The starting design is a 65-residue minibinder that lays two helices against its target, an ArsR family transcriptional regulator from Magnetococcus.

Target: MPHPLTNLAESFKALSEPLRVRLLLLMLHAGEMCVHECMLVTKHPQSTVSRHLGALYKSGWLERRRQGVWIYYSLSGSLADWKQQCIQGLFSTHCEDEWLAQDTKKLRKIRHQLATVPYATDTVPDVG

Starting binder: GMTKEEIEKEWEKLFKEAQKKHKKFMKENGLKPEDDEAQEAMSNFAFEARLEMLEKILKAERESQ

The predicted pose of the binder on its target:
Amino acid sequence: MPHPLTNLAESFKALSEPLRVRLLLLMLHAGEMCVHECMLVTKHPQSTVSRHLGALYKSGWLERRRQGVWIYYSLSGSLADWKQQCIQGLFSTHCEDEWLAQDTKKLRKIRHQLATVPYATDTVPDVG
Amino acid sequence: GMTKEEIEKEWEKLFKEAQKKHKKFMKENGLKPEDDEAQEAMSNFAFEARLEMLEKILKAERESQ
């Protein structure tokens, strides 16, 4: 079994990359995001964003759900208490940062535009 | 900008291309559709298609201003 401090250290190591902290705080503020929203807001390529989201998922900061071919990420609903307190401290310190306001504005615009992309394969409605 | 019909036609084309890439990827790697690696690949190809569709929509919006 891994040593308890190893898991703790890996959780903090996941936050040692600026893009990962940016994505984490953006999701805390804006909620669930899919990979291409993250790409467009942060202006990073898919491979980079997917690797960073994967690292946050594997370290337990994010959870993900699959709907059809689409993968969505959000803050984990099962965060340990210390992680919840860490996130609350990060958010209370940075919630009024200009970069977060700008990212939130970009996300809002992207979501408006994404409403124009067809729904071809991401849901199958349960029609009684 | 693009009309709803143009967007739907272009999206169908892009998504079919993503499905072709997915089938090729599975054959080249000896994967079944239910394998995690195959599902992750399909998600990545679908993301690429969605990004391309969004870029086409955004480009058409800029050109109509």
């Amino acid at each position: 079994m891994p040593h308890p401090l190893t898991n703790l250290a890996e959780s903090f190591k996941a936050l040692s990359e600026p893009l990962r902290v940016r994505l984490l705080l953006l999701m805390l503020h804006a909620g669930e995001m899919c990979v291409h929203e993250c790409m467009l807001v942060t202006k990073h390529p898919q491979s980079t964003v997917s690797r960073h989201l994967g690292a946050l998922y594997k370290s337990g900061w994010l959870e993900r759900r699959r709907q059809g071919v689409w993968i969505y990420y959000s803050l984990s609903g099962s965060l340990a208490d210390w992680k919840q307190q860490c996130i609350q401290g990060l958010f209370s310190t940075h919630c009024e940062d200009e970069w977060l306001a700008q990212d939130t504005k970009k996300l809002r615009k992207i979501r408006h535009q994404l409403a124009t992309v067809p729904y071809a394969t991401d849901t199958v409605p349960d029609v009684g | 900008g693009m009309t709803k019909e143009e967007i739907e036609k272009e999206w169908e084309k892009l998504f079919k291309e993503a499905q072709k890439k997915h089938k090729k990827f599975m054959k080249e790697n000896g994967l079944k559709p239910e394998d995690d690696e195959a599902q992750e690949a399909m998600s990545n190809f679908a993301f690429e298609a969605r990004l391309e569709m969004l870029e086409k929509i955004l480009k058409a919006e800029r050109e109509s201003q």

All structures and outcomes here are computed predictions, not laboratory measurements.

The binder's second helix makes most of the contacts, running from target Arg66, past Val69 and Trp70, to Leu114 and Val117. Its first helix adds Ile7, Trp11 and Phe15. Each candidate mutates the current lead, the best binder so far.

What does S43F+M53L do to the starting design?

Prediction: The pair should weaken binding. Binder Ser43 originally hydrogen-bonds to the backbone of target Val69, while Met53 rests on target Val117. Phenylalanine is bulky and lacks serine's hydroxyl, but without a reliable pose, neither mutation can be singled out.

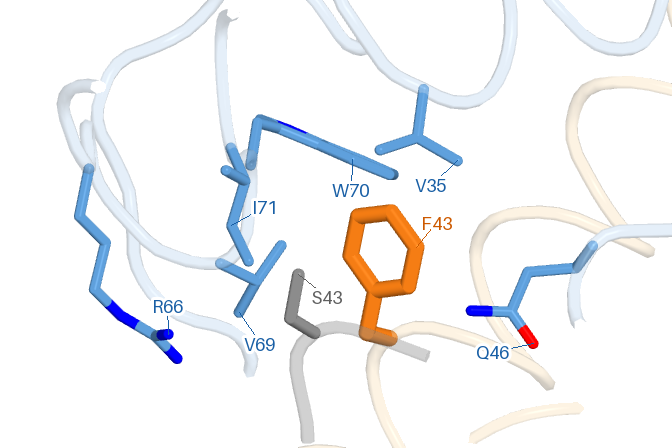
S43F near target Val69, Trp70 and Ile71, with the old side chain gray, the new one orange and target residues blue. Only one of the repeated predictions is pictured each time, with dashes for its possible hydrogen bonds; the discussion ignores those that don't recur across predictions.

How does Q39W+M42W fare?

Prediction: Weaker binding is expected. In the lead, binder Gln39 meets target Arg66 and Met42 meets target Val69. Two tryptophans may crowd this stretch, although their placement is uncertain.

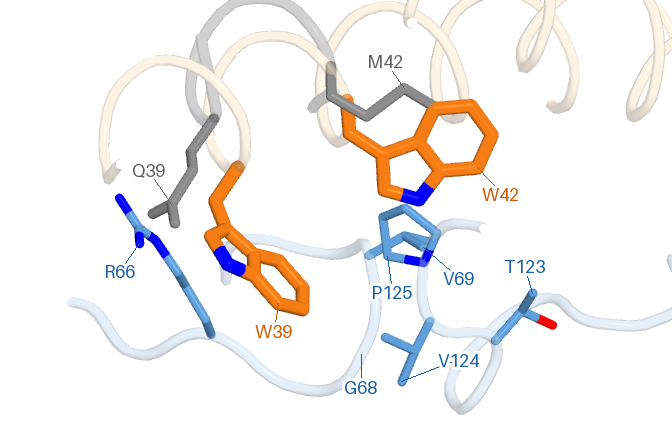
Q39W+M42W near target Arg66 and Val69.

What follows from Q19K+L58K?

Prediction: This candidate is predicted to strengthen binding and becomes the current lead. Neither lysine holds a steady target contact, so direct contacts do not explain the gain. The pose shifts, and binder Arg50 trades its hydrogen bond to target His36 for one to the backbone of target Pro118.

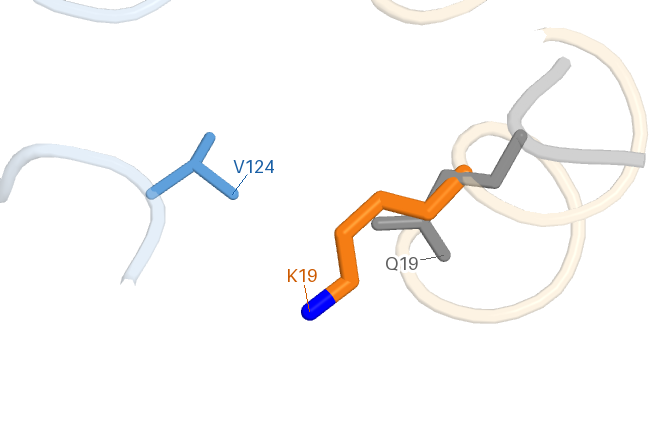
Q19K with target Val124.

What about F47H+L54F?

Prediction: Modelled binding weakens sharply. Binder Phe47 lies against target His36, Leu40 and Trp70, and Leu54 against target Gln113 and Val117. A more polar ring at 47 or extra bulk at 54 could spoil that fit, but no dependable pose emerges.

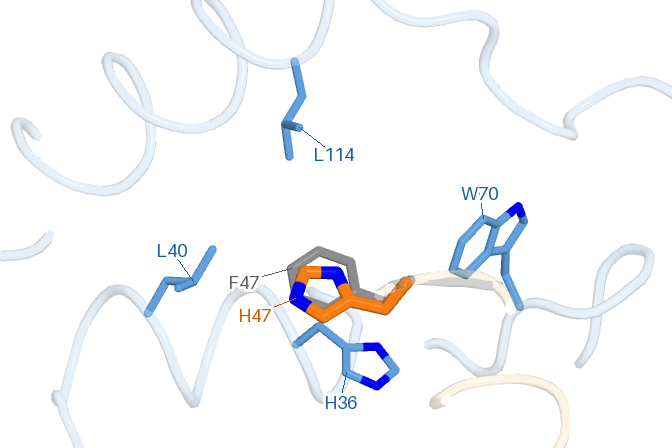
F47H overlaid on the lead's pose, near target His36, Leu40 and Trp70.

Does M42Y+R50M change binding?

Prediction: It is predicted to weaken binding greatly. Binder Arg50 hydrogen-bonds to the backbone of target Leu114, Val117 and Pro118, which methionine's side chain cannot do. Tyrosine also changes the group facing target Val69, and the candidate's pose is unresolved.

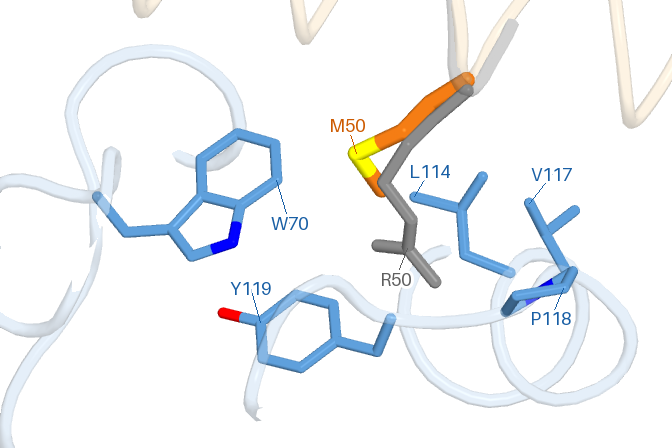
R50M overlaid on the lead's pose, near target Trp70, Leu114, Val117 and Pro118.

How does S43I+R50K compare?

Prediction: Much weaker binding is expected. Isoleucine removes the hydroxyl that binder Ser43 offers the target backbone. Lysine keeps Arg50's charge but probably cannot bridge several backbone oxygens as well. With no trustworthy pose, either could be responsible.

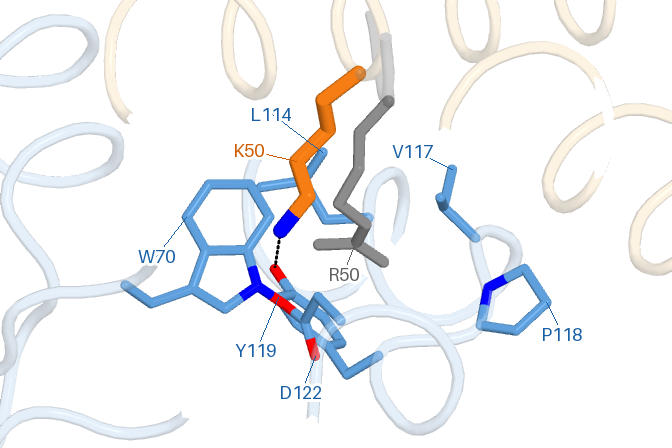
R50K among target Trp70, Leu114, Val117 and Pro118.

What happens with Q39K+K58L?

Prediction: Computed binding weakens markedly. Binder position 39 faces target Arg66, so lysine there might be repelled, while Leu58 restores a starting residue that scarcely reached the target. The candidate cannot be placed reliably, leaving the cause open.

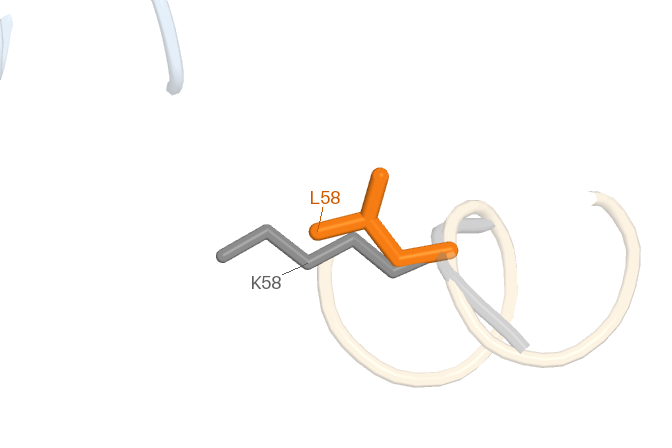
K58L overlaid on the lead's pose, with no target residue near enough to draw.

What is the effect of N44Y+M53L?

Prediction: Binding is expected to strengthen, and both mutations join the current lead. Binder Asn44 hydrogen-bonds to target His36 and touches Gln46; tyrosine instead packs against both and reaches target Met39. Leu53 keeps methionine's contact with target Val117 and adds Pro118. Broader packing at either site may explain the gain. Binder Ser43 also moves its hydrogen bond to the backbone of target Ile71.

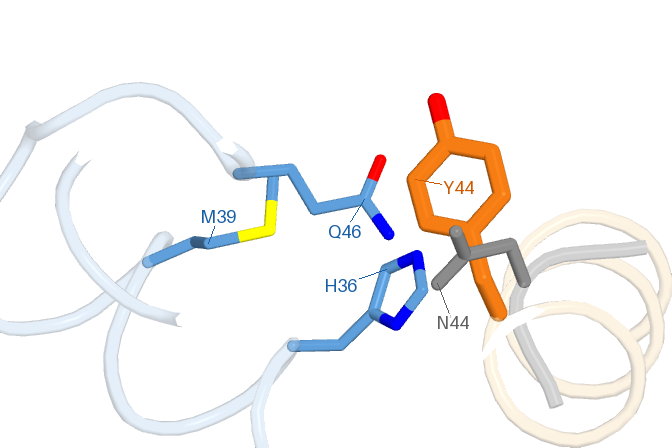
N44Y beside target His36, Met39 and Gln46.

Where does E8I+Q39L leave the design?

Prediction: Modelled binding is essentially unchanged, so the current lead stays. Binder position 8 has no steady target contact either way. Leu39 leans on target Arg66 as glutamine does, suggesting that this contact needs no amide.

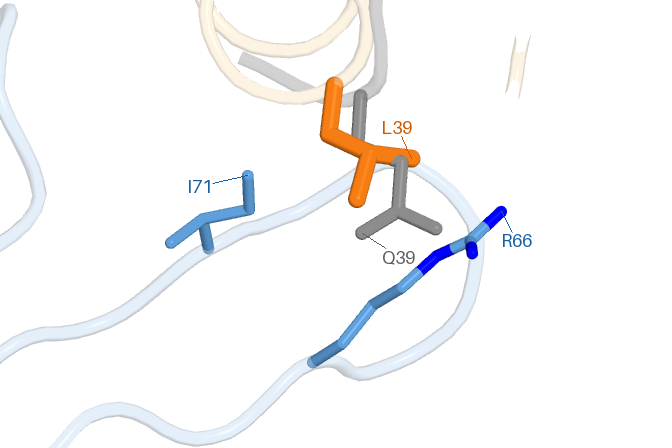
Q39L near target Arg66 and Ile71.

What does Y44E+L54K bring?

Prediction: The pair is predicted to weaken binding substantially. Binder Tyr44 covers target His36, Met39 and Gln46, while Leu54 meets target Gln113, Leu114 and Val117. Charges probably suit these partly nonpolar patches poorly, though the new pose is uncertain.

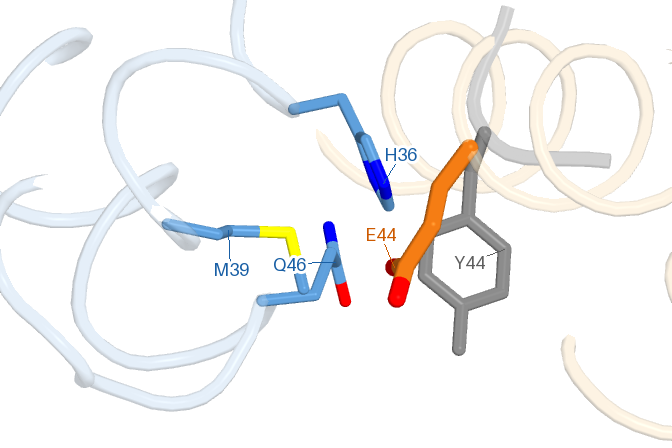
Y44E beside target His36, Met39 and Gln46.

And S43I+K58I?

Prediction: Expect far weaker binding. Binder Lys58 only grazes target Gln113, whereas Ser43 nestles against target Trp70 and bonds to the Ile71 backbone. Like both earlier candidates that replace Ser43, this one has no reliable pose. That suggests a need for a small hydrogen-bonding residue, although serine is never changed alone.

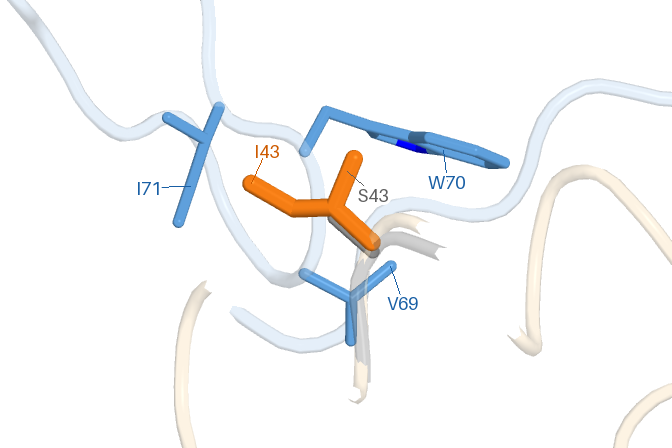
S43I overlaid on the lead's pose, near target Val69, Trp70 and Ile71.

How does H22N+E48D turn out?

Prediction: It is predicted to strengthen binding and is carried forward as the current lead. Binder position 22 makes no steady target contact before or after. The shorter Asp48 keeps glutamate's hydrogen bond to target His36 but no longer packs against it. These contacts offer no clear reason for the gain.

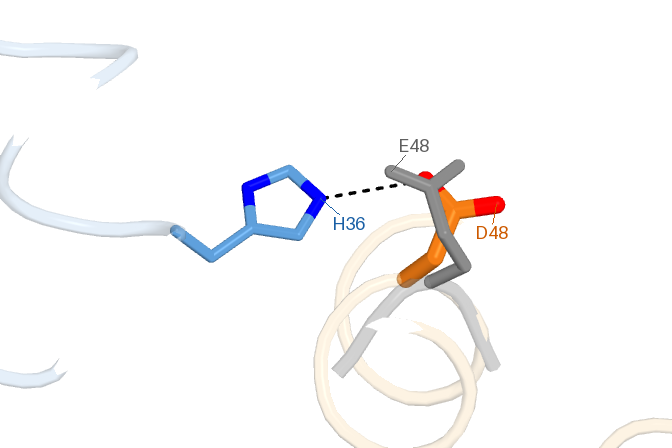
E48D beside target His36.

What comes of E8K+Y44N?

Prediction: Computed binding weakens steeply. Binder position 8 still has no steady partner. Asn44 hydrogen-bonds to target Gln46 but gives up tyrosine's packing on target His36 and Met39. The pose shifts, and binder Trp11 and Glu40 lose hydrogen bonds, so the ring may help seat the whole binder.

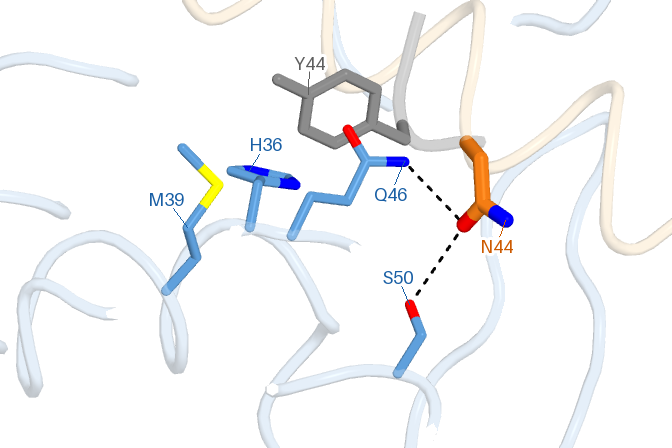
Y44N near target His36, Met39 and Gln46.

What if the candidate is E8K+L53D?

Prediction: A large weakening of binding is expected. Binder Leu53 packs against target Val117 and Pro118, whereas Asp53 holds neither, plausibly because a carboxylate prefers water to this nonpolar surface. The pose moves, and binder Trp11 leaves target Pro118. E8K, shared with the previous candidate, could also contribute.

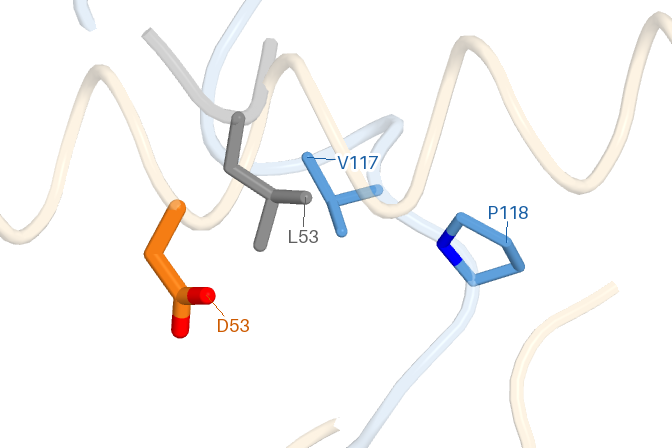
L53D with target Val117 and Pro118.

How does binding respond to Y44A+R50K?

Prediction: It weakens severely in the model. Binder Ala44 only brushes target His36 and Gln46. Lys50 touches just target Leu114, losing arginine's backbone hydrogen bonds and its packing on target Trp70, Val117 and Tyr119. Positive charge alone seems unable to reproduce arginine's contacts.

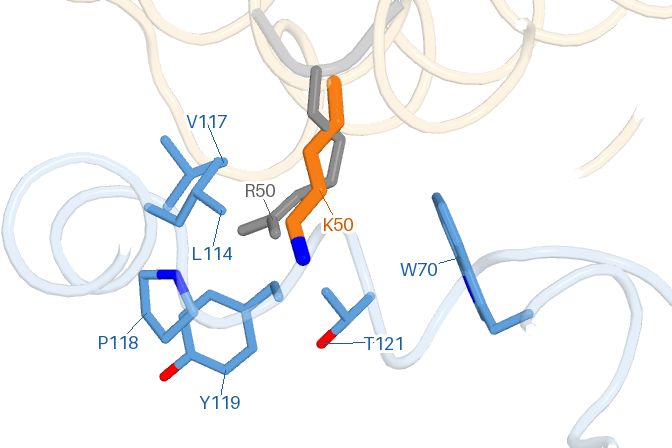
R50K near target Trp70, Leu114, Val117 and Tyr119.

What results from F15Y+R50M?

Prediction: This pair is predicted to weaken binding greatly. Binder Tyr15 stays on target Val69 but exchanges Thr121 for Val124 and Val127. Met50 retains packing on target Trp70, Leu114 and Tyr119 without the backbone hydrogen bonds. Every candidate replacing Arg50 fares poorly, suggesting those bonds matter, though each carries a second mutation.

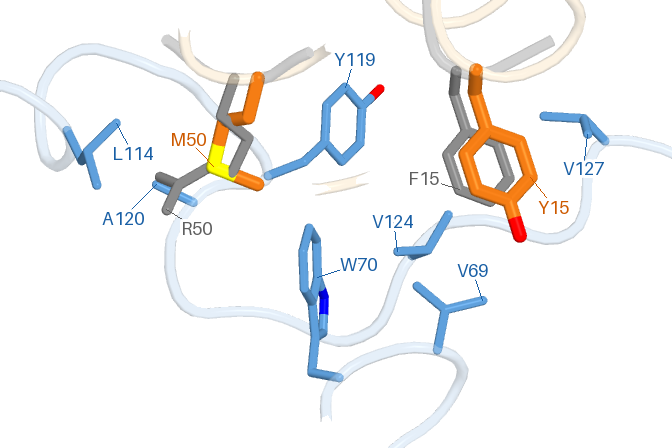
F15Y+R50M near target Val69, Trp70, Leu114 and Tyr119.

Where does E12L+Y44K stand?

Prediction: Modelled binding is much weaker. Binder position 12 has no steady target contact in either form. Lys44 reaches target His36 and Gln46 but misses Met39, as asparagine and alanine do. A broad ring apparently covers this patch better than a flexible, charged chain.

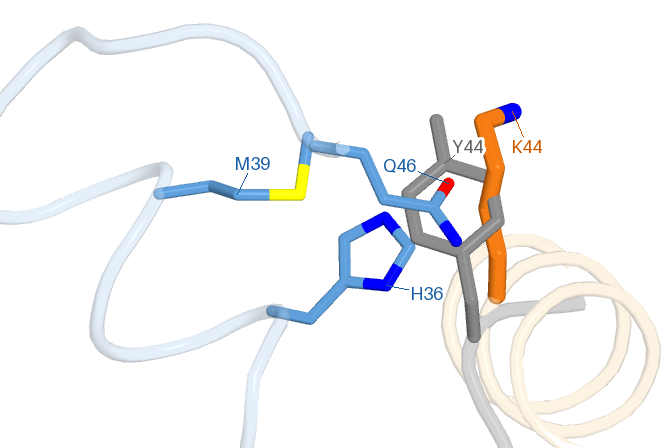
Y44K beside target His36, Met39 and Gln46.

What does D36N+Q39N do?

Prediction: It is expected to weaken binding considerably. Binder Asn36 replaces a salt bridge to target Arg64 with a neutral hydrogen bond, and Asn39 replaces packing on target Arg66 with a hydrogen bond. Binder Glu40 gains a salt bridge to target Arg64, apparently too little compensation, while Trp11, Phe15 and Ser43 each lose a contact.

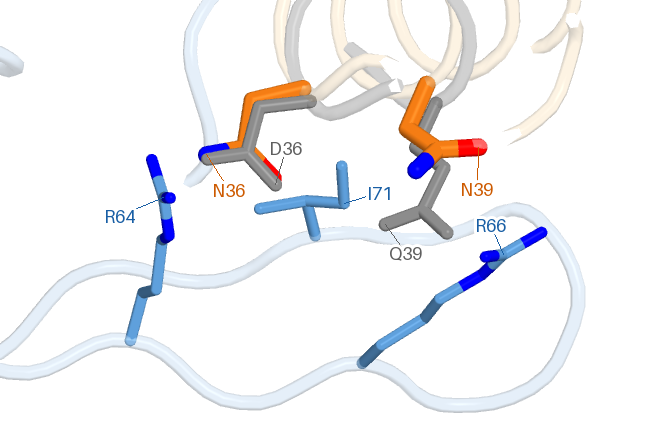
D36N+Q39N near target Arg64 and Arg66.

The best design overall carries Q19K+H22N+N44Y+E48D+M53L+L58K. It is predicted to bind far more strongly than the start, with a confidently modelled interface.

Final binder: GMTKEEIEKEWEKLFKEAKKKNKKFMKENGLKPEDDEAQEAMSYFAFDARLELLEKIKKAERESQ

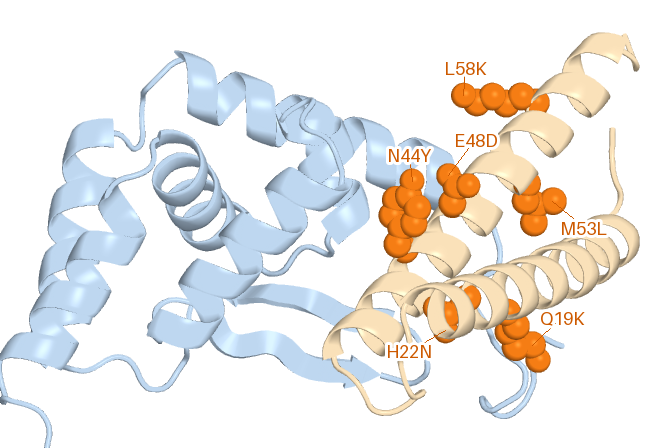
The final complex, with the target pale blue, the binder pale orange and side chains that differ from the start as orange spheres.

Against this target, the predictions favor a second helix that combines packing with well-placed hydrogen bonds, though paired mutations make each preference an inference. They favor binder Arg50 for the target backbone at Leu114, Val117 and Pro118, a small Ser43 for the target Ile71 backbone, and an aromatic Tyr44 across target His36, Met39 and Gln46.

Around these, binder Phe47, Leu53 and Leu54 supply nonpolar cover for target Trp70, Leu114, Val117 and Pro118, supported by Trp11 and Phe15 from the first helix. Aspartates at binder positions 36 and 48 suit target Arg64 and His36, respectively, and binder position 39 accepts glutamine or leucine. The predictions argue against bulk at binder position 43, small or charged residues at 44, charges at 53 or 54, and replacements for Arg50 that preserve only its charge or its packing.